# Shaping a minibinder against a YhbY family protein

Our target is an RNA-binding protein of the YhbY family, from Gammaproteobacteria. The site combines a helical surface with two loop segments: one is near the start of the chain, and the other, rich in proline and lysine, lies toward the end.

The target sequence: MDADSKKKLKARAHALKPVVMIGQAGLTDAVLAEIDIALNVHELIKVKIRAEKTERADIEQEVCAKTGAELVQMIGQIAIFYRMNPKAPAKPKVGRPRNLNKTKRTGPLKQRTINKRGKHSY

The starting binder, a miniprotein of 92 residues: SEEAKREFRRILRELRRSLMSPEEREIEKIKENSVVTKGMYYGFLNDYEEFKREGYSDSDFRRYARKLMIQYAKSYLKSRGYNVDDIDFNSQ

Co-folded model of the target and the binder:
């Protein structure tokens, strides 16, 4: 993954909450399956690894090796993984984010003459 | 957020009903006794909060969440050894 793509993924991941937690039992087959499922659906996930620093690094490397995910970032106990899935759900065509009513509405302010509430004028 | 949790439970219930044959309903009863939905739940909460921050409507989120839930169901069933390619998740 190139640095530009990784930078964009870091920005997207900032607000995510962890979807998987790896605890005292470590990286079990059940946890790996949960990670694989989450990557299939969300592609970009946070995983909390409750372990010491060297153990966290070992767990992170094992996740990447066994799931094919790439590490986007590791901060403290949080690891951010990414794996593209061409069949993952895309955001809907929502008619686009509201760009904005504010840009369409120029009106009242430019033609504020009527006195209806303009006694104070503004 | 409490709104996200309520929407998650609502959508999950509707999706489960729309996806189940009688045989699948029995399988689902067995799965309800396991903690297999944590990743789906937290992922759903992440998406809901993101959609709110970006200004998408609730109906747009519901359409997207249905797709997410179907994908989770496919991934989960596949991990349990089921053949998911034969299941029509959109028949309802």
């Amino acid at each position: 993954m190139d640095a530009d793509s990784k930078k964009k993924l870091k920005a997207r991941a900032h607000a995510l909450k962890p979807v998987v937690m790896i605890g005292q039992a470590g990286l079990t087959d059940a946890v790996l399956a949960e990670i694989d499922i989450a990557l299939n659906v969300h592609e970009l996930i946070k995983v909390k690894i409750r372990a010491e620093k060297t153990e966290r690094a070992d767990i992170e490397q094992e996740v990447c090796a066994k799931t094919g995910a790439e590490l986007v970032q590791m901060i403290g106990q949080i690891a951010i993984f990414y794996r593209m899935n061409p069949k993952a759900p895309a955001k809907p065509k929502v008619g686009r984010p509201r760009n904005l009513n504010k840009t369409k509405r120029t009106g009242p302010l430019k033609q504020r003459t009527i006195n209806k509430r303009g006694k104070h004028s503004y | 957020s409490e709104e996200a949790k309520r929407e998650f439970r609502r959508i999950l219930r509707e999706l489960r009903r729309s996806l189940m044959s009688p045989e699948e309903r029995e399988i689902e009863k067995i799965k309800e006794n396991s903690v297999v939905t944590k990743g789906m739940y937290y992922g759903f909460l992440n998406d809901y909060e993101e959609f709110k921050r970006e200004g998408y409507s609730d109906s747009d989120f519901r359409r997207y969440a249905r797709k997410l839930m179907i994908q989770y169901a496919k991934s989960y069933l596949k991990s349990r050894g089921y053949n998911v390619d034969d299941i029509d998740f959109n028949s309802q």

Every structure and binding effect here is computed, and none is measured.

At the start, the binder's third helix lies against the target's early loop, from Leu16 to Val19, and reaches Lys91 in the proline-rich loop. Its fourth helix covers the target's Ile37, Val41 and Pro89 to Pro92. In each round, a script makes one or more replacements in the current lead.

## The two contact helices and their connecting loop

We begin with glycine 43 to alanine and asparagine 46 to serine in the third helix, plus tyrosine 76 to phenylalanine in the fourth. This variant is less likely to bind, by the model. Originally, binder Asn46 rests on the target's Leu16 and Lys17 and hydrogen bonds to the Lys17 backbone, while Gly43 and Tyr76 only graze the target. Serine may be too short for that bond, but the variant has no reliable placement, so we cannot check. The starting design stays.

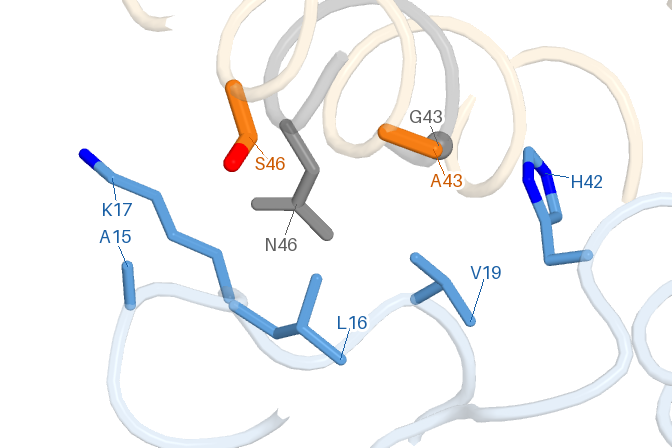
Asparagine 46 to serine and glycine 43 to alanine near target Leu16, Lys17, Val19 and His42, with old side chains gray, new ones orange and target residues blue. Dashes in these pictures mark polar contacts in a single prediction; only those that persist from model to model count as bonds in the text.

Next is serine 79 to leucine, in the fourth helix, which is predicted to bind far better. The serine only brushes target Ile37, whereas leucine settles against Ala33. A larger, nonpolar side chain plausibly covers a hydrophobic spot that serine leaves open. Elsewhere, binder Tyr42 and Leu45 gain contact with target Lys17, and binder Gln71 hydrogen bonds to the target's Lys87 backbone. This becomes the current lead.

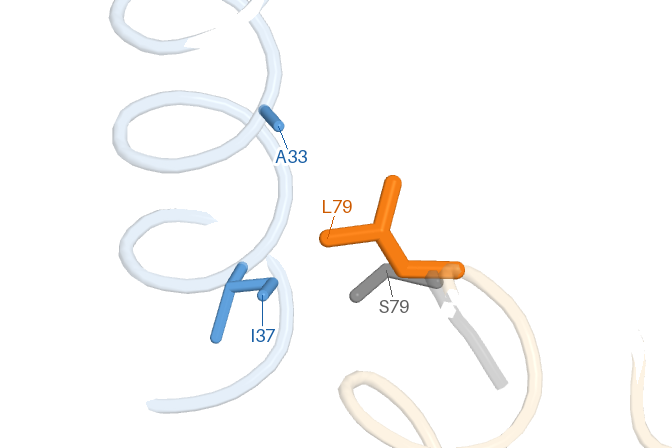
Serine 79 to leucine, beside target Ala33 and Ile37.

In the loop between these helices, tyrosine 56 to glutamine is predicted to impair binding. The tyrosine lies across target Lys91, Pro92 and Val94. Glutamine keeps Val94 and hydrogen bonds to the Pro92 backbone, but gives up the other packing, and binder Glu54 loses its salt bridge to Lys91. A flat ring seems to suit proline and lysine's hydrocarbon stem better than a flexible amide does. Tyrosine stays.

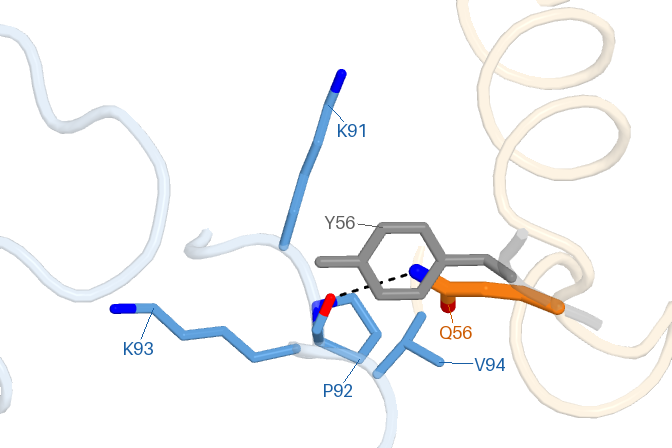
Tyrosine 56 to glutamine, with target Lys91 to Val94.

The following round pairs glutamate 23 to aspartate, in an earlier loop, with glutamine 71 to methionine, in the fourth helix. Together they are expected to enhance affinity. Position 23 has no lasting target contact in either form. At 71, the hydrogen bond to the target's Lys87 backbone gives way to packing against Ala88 and Pro89. Methionine's fit to these nonpolar residues is the likelier explanation, though it is not tested alone. Both replacements enter the current lead.

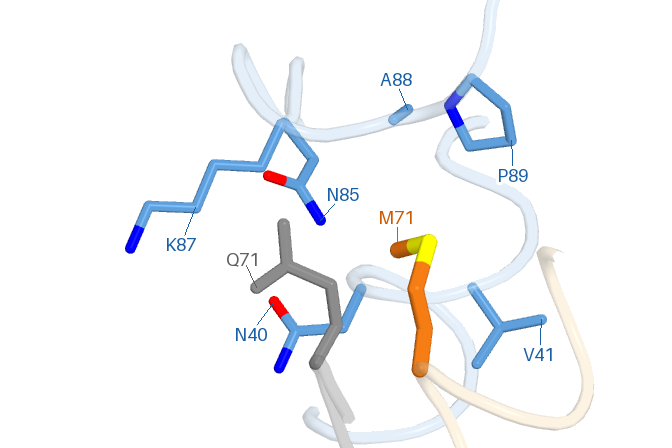
Glutamine 71 to methionine, among target Asn40, Val41, Lys87, Ala88 and Pro89.

Now take arginine 53 to lysine in the third helix, with arginine 62 to glutamate and lysine 67 to arginine in the fourth. The combination is predicted to bind more weakly. Before and after, position 53 skims target Ala15, position 62 has no steady partner, and position 67 leans on Pro89. The contacts do not explain the decline, and the current lead stands.

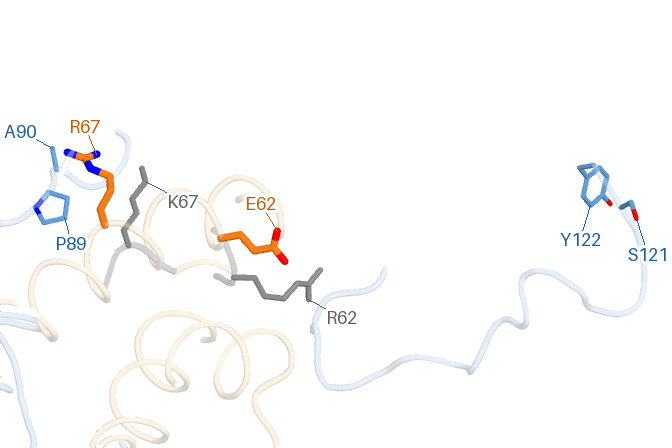
Lysine 67 to arginine and arginine 62 to glutamate, with target Pro89, Ala90, Ser121 and Tyr122.

## Around target His42 and the proline-rich loop

With glycine 43 to phenylalanine, plus arginine 63 to lysine and arginine 66 to serine in the fourth helix, the binder is predicted to bind far worse. Where glycine grazes target Val19 and His42, the ring presses on both, and on Ala38 and Ile45. But the binder shifts: its Phe44 leaves His42, and its Asn46 loses Leu16 and the Lys17 backbone bond. Position 63 also lets go of target Tyr122, while 66 has no steady contact either way. The ring may be wedging the helix out of place. None of these is kept.

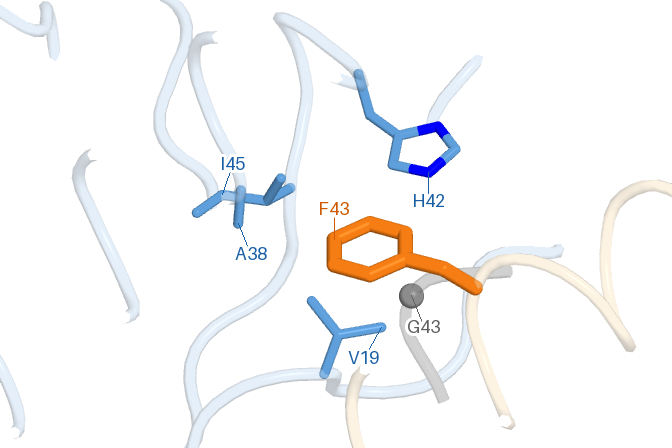
Glycine 43 to phenylalanine, against target Val19, Ala38, His42 and Ile45.

Glycine 43 to asparagine, together with lysine 67 to methionine, is expected to reduce affinity sharply. Asparagine touches target His42, and methionine keeps the lysine's contact with Pro89. Again the binder moves. Its Tyr56 picks up target Lys93, but the Asn46 backbone bond goes, as do the salt bridges from binder Glu50 to Arg12 and Glu54 to Lys91. The recurring shift suggests limited room at 43, although neither round isolates that position. The current lead is unchanged.

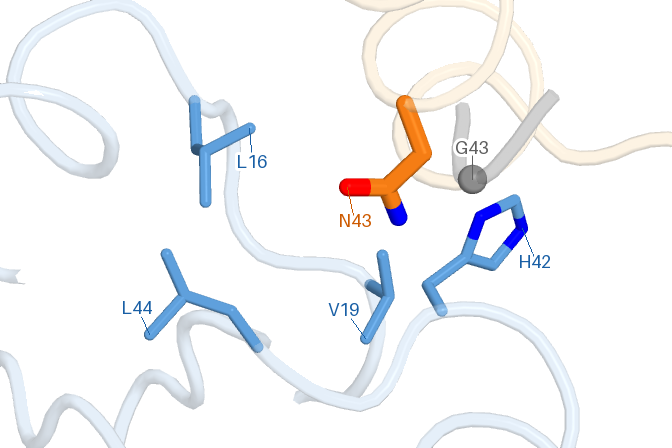
Glycine 43 to asparagine, with target Leu16, Val19, His42 and Leu44.

Then come tyrosine 56 to alanine, arginine 66 to glutamate and leucine 79 to serine. By the model, this design is less likely to bind. Alanine loses the tyrosine's hold on target Lys91 and Pro92 and scarcely reaches Val94. Serine merely skims Ala33 and Ile37, and position 66 still has no steady partner. Binder Asp47 gains a salt bridge to Lys91, but Glu54 loses that pairing and Glu50 loses Arg12. The result agrees with the single replacements at 56 and 79, where the larger, less polar residue fares better. We discard the set.

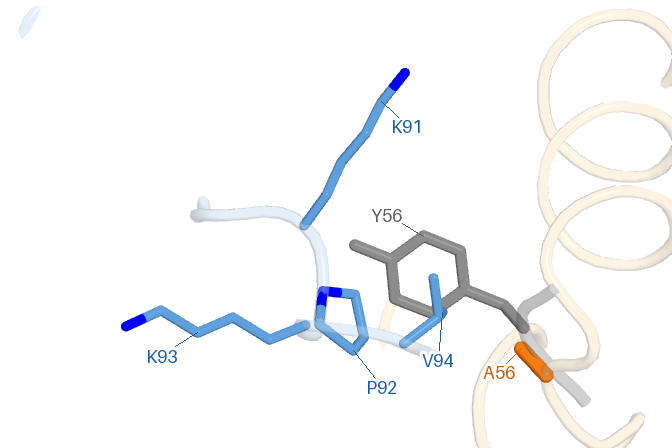
Tyrosine 56 to alanine, beside target Lys91 to Val94.

Methionine 71 to tyrosine, on its own, is predicted to bind worse. Tyrosine keeps target Pro89, trades Ala88 for Asn40 and Lys87, and hydrogen bonds to Asn85. Meanwhile, binder Glu54 and Tyr56 both lose target Lys91. The rigid ring may disturb how the loop lies along the binder, whereas methionine can bend to fit. We keep methionine.

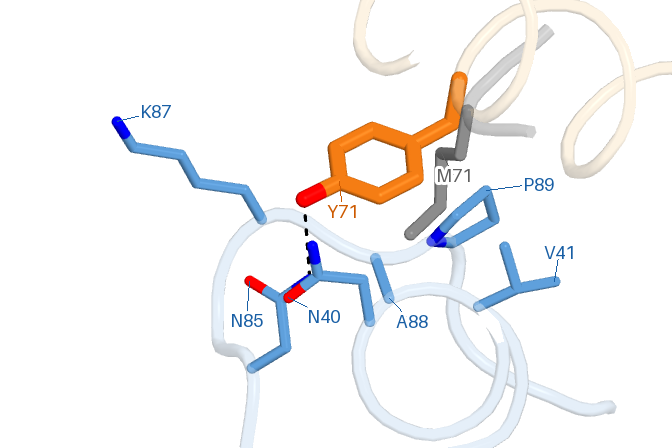
Methionine 71 to tyrosine, among target Asn40, Asn85, Lys87, Ala88 and Pro89.

The next round combines glycine 43 to serine and aspartate 47 to glutamate, both in the third helix, with arginine 63 to lysine. It is predicted to bind more tightly. Serine fits against target Val19 and His42 and hydrogen bonds to the histidine. Glutamate preserves the aspartate's hydrogen bond to His42 and adds packing, and binder Tyr72 now rests on that ring too. Position 63 gives up target Tyr122, and binder Met71 loses Ala88.

Histidine can both donate and accept hydrogen bonds, so polar neighbours suit it. Serine may be small enough to supply one without displacing the helix, though no single replacement can take the credit. All three join the current lead.

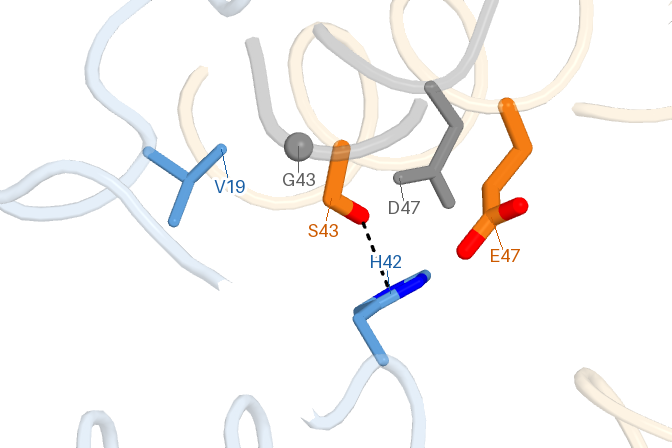
Glycine 43 to serine and aspartate 47 to glutamate, with target Val19 and His42.

Glutamate 54 to leucine, in the third helix, leaves predicted binding about the same. By now the glutamate has no steady target contact, and leucine only brushes Val94. Binder Tyr56 gains target Lys93, while binder Glu49 loses its salt bridge to Lys17. Position 54 appears peripheral here, and the current lead stays.

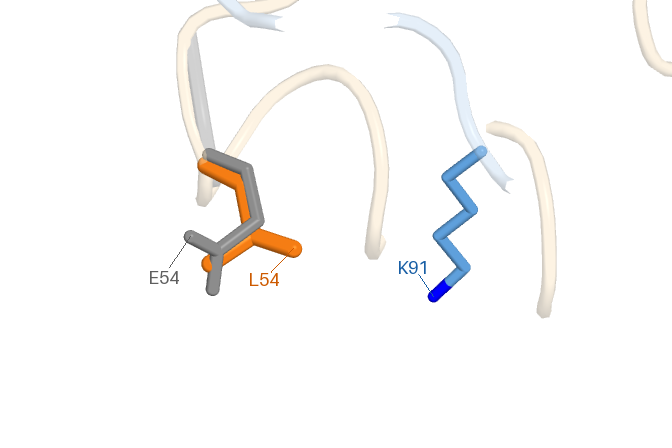
Glutamate 54 to leucine near target Lys91, with the old binder superimposed on the new pose.

Aspartate 60 to glutamate, in the fourth helix, makes little difference to expected affinity. The aspartate's contact with target Pro92 disappears, binder Met71 regains Ala88, and Glu49 again parts from Lys17. These small exchanges seem to balance or matter little, and aspartate remains.

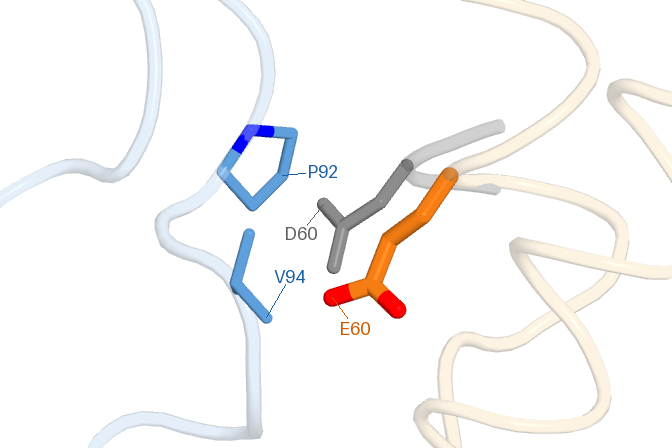
Aspartate 60 to glutamate, beside target Pro92 and Val94.

## The early loop and the helical face

In the third helix, we now make glycine 39 to aspartate, glutamate 49 to aspartate and glutamate 50 to alanine. The binder becomes far less likely to bind, by the model. Asp39 presses on target Val19, which glycine only skims. Shortening position 49 removes its salt bridge to Lys17, and alanine at 50 cannot pair with Arg12 or Lys91. The binder shifts, with its Leu45 leaving Lys17 and its Tyr72 leaving His42.

The Glu49 bridge has vanished before at little predicted cost. That points toward the loss of Glu50, or the charge placed against a nonpolar valine. The current lead holds.

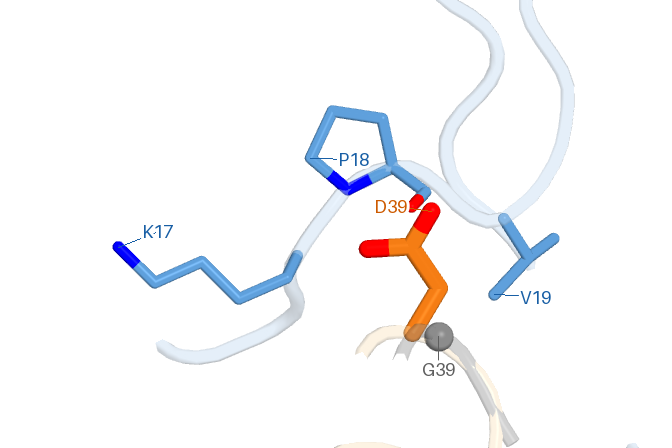
Glycine 39 to aspartate near target Lys17, Pro18 and Val19, with the old binder superimposed on the new pose.

Phenylalanine 44 to tryptophan in the third helix, with serine 75 to tyrosine in the fourth, is predicted to impair binding severely. Phenylalanine rests on target His42, but tryptophan finds no steady contact. Tyr75 keeps serine's contact with Ile37 and adds Asn40, while binder Asn46 loses its packing on Lys17 and Glu49 its salt bridge. Either larger side chain could be too bulky for this face, and neither is adopted.

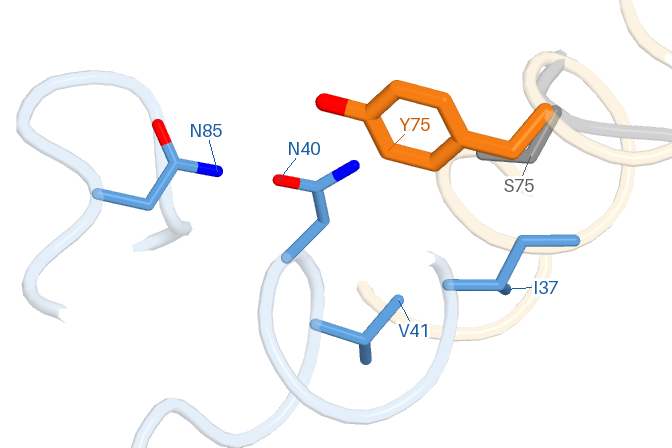
Serine 75 to tyrosine, with target Ile37, Asn40, Val41 and Asn85.

Tyrosine 72 to phenylalanine and tyrosine 76 to phenylalanine each remove a hydroxyl from the fourth helix. The pair is predicted to bind much more weakly. Phe72 still covers target Ile37 and Val41, but loses both the packing and the hydrogen bond with His42. Position 76 slips to a marginal touch on Ile37. Farther off, binder Leu45 loses Lys17 and Glu50 loses Arg12. The missing bond to His42 is a plausible cause, though position 76 may contribute. Both tyrosines stay.

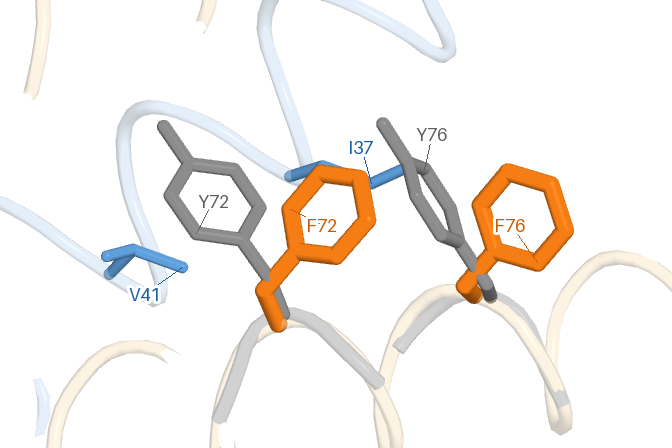
Tyrosines 72 and 76 to phenylalanine beside target Ile37 and Val41, with the old binder superimposed on the new pose.

Glutamate 24 to leucine in the second helix, with tyrosine 42 to histidine in the third, is expected to reduce affinity greatly. Both original residues lie against target Lys17, and the glutamate also pairs with its charge. Leucine makes no steady contact. The binder's new histidine turns to Val19 and hydrogen bonds to the Pro18 backbone, and binder Glu49 loses its bridge as well. Stripping so many partners from Lys17 probably outweighs the new bond. The current lead is retained.

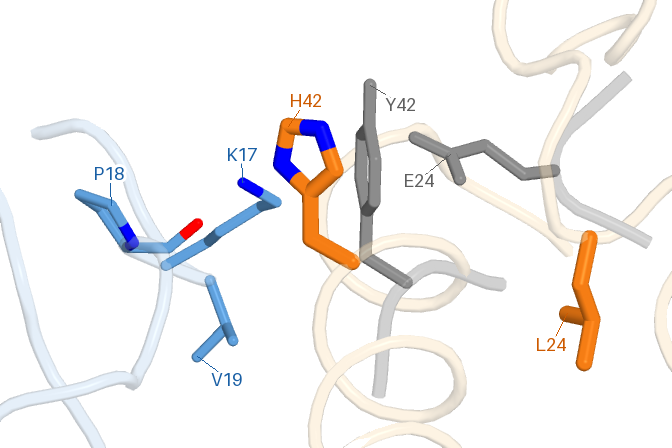
Tyrosine 42 to histidine and glutamate 24 to leucine, with target Lys17, Pro18 and Val19.

## The whole interface

The best design overall: SEEAKREFRRILRELRRSLMSPDEREIEKIKENSVVTKGMYYSFLNEYEEFKREGYSDSDFRKYARKLMIMYAKSYLKLRGYNVDDIDFNSQ

It differs from the start by Asp23, Ser43, Glu47, Lys63, Met71 and Leu79. It is predicted to bind far better than the starting design, and its interface is modelled with confidence.

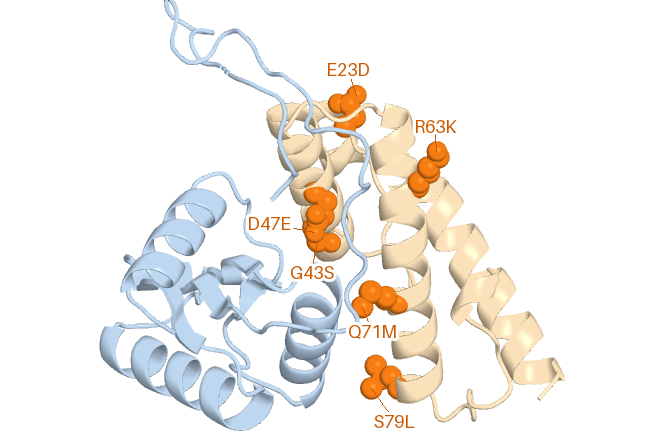
The final complex, with the target pale blue, the binder pale orange and side chains that differ from the start as orange spheres.

So what does this target want? Along its helical face, the predictions favor nonpolar cover, with binder Leu79 on Ala33 and Leu68, Tyr72 and Tyr76 over Ile37 and Val41. Around target His42, they favor hydrogen-bonding partners, namely a small serine at 43, glutamate at 47 and tyrosine at 72, with Phe44 alongside.

At the target's early loop, the favored designs surround Lys17 with binder Glu24, Tyr42 and Leu45, while Asn46 bonds to its backbone. Binder Glu50 supplies negative charge for Arg12 and Lys91. On the proline-rich loop, the predictions favor a flexible methionine at 71 and an aromatic ring at 56, accompanied by Phe51 and Tyr64. Positions 54 and 60 tolerate the replacements tried.

The predictions argue against serine at 79, glutamine at 56 and tyrosine at 71. With less certainty, since these changes come in groups, they also discourage bulk at 43, 44 and 75, charge at 39, and removing the partners of target Lys17 and His42. Added contacts at one position are a poor bargain when they unseat the rest of the interface.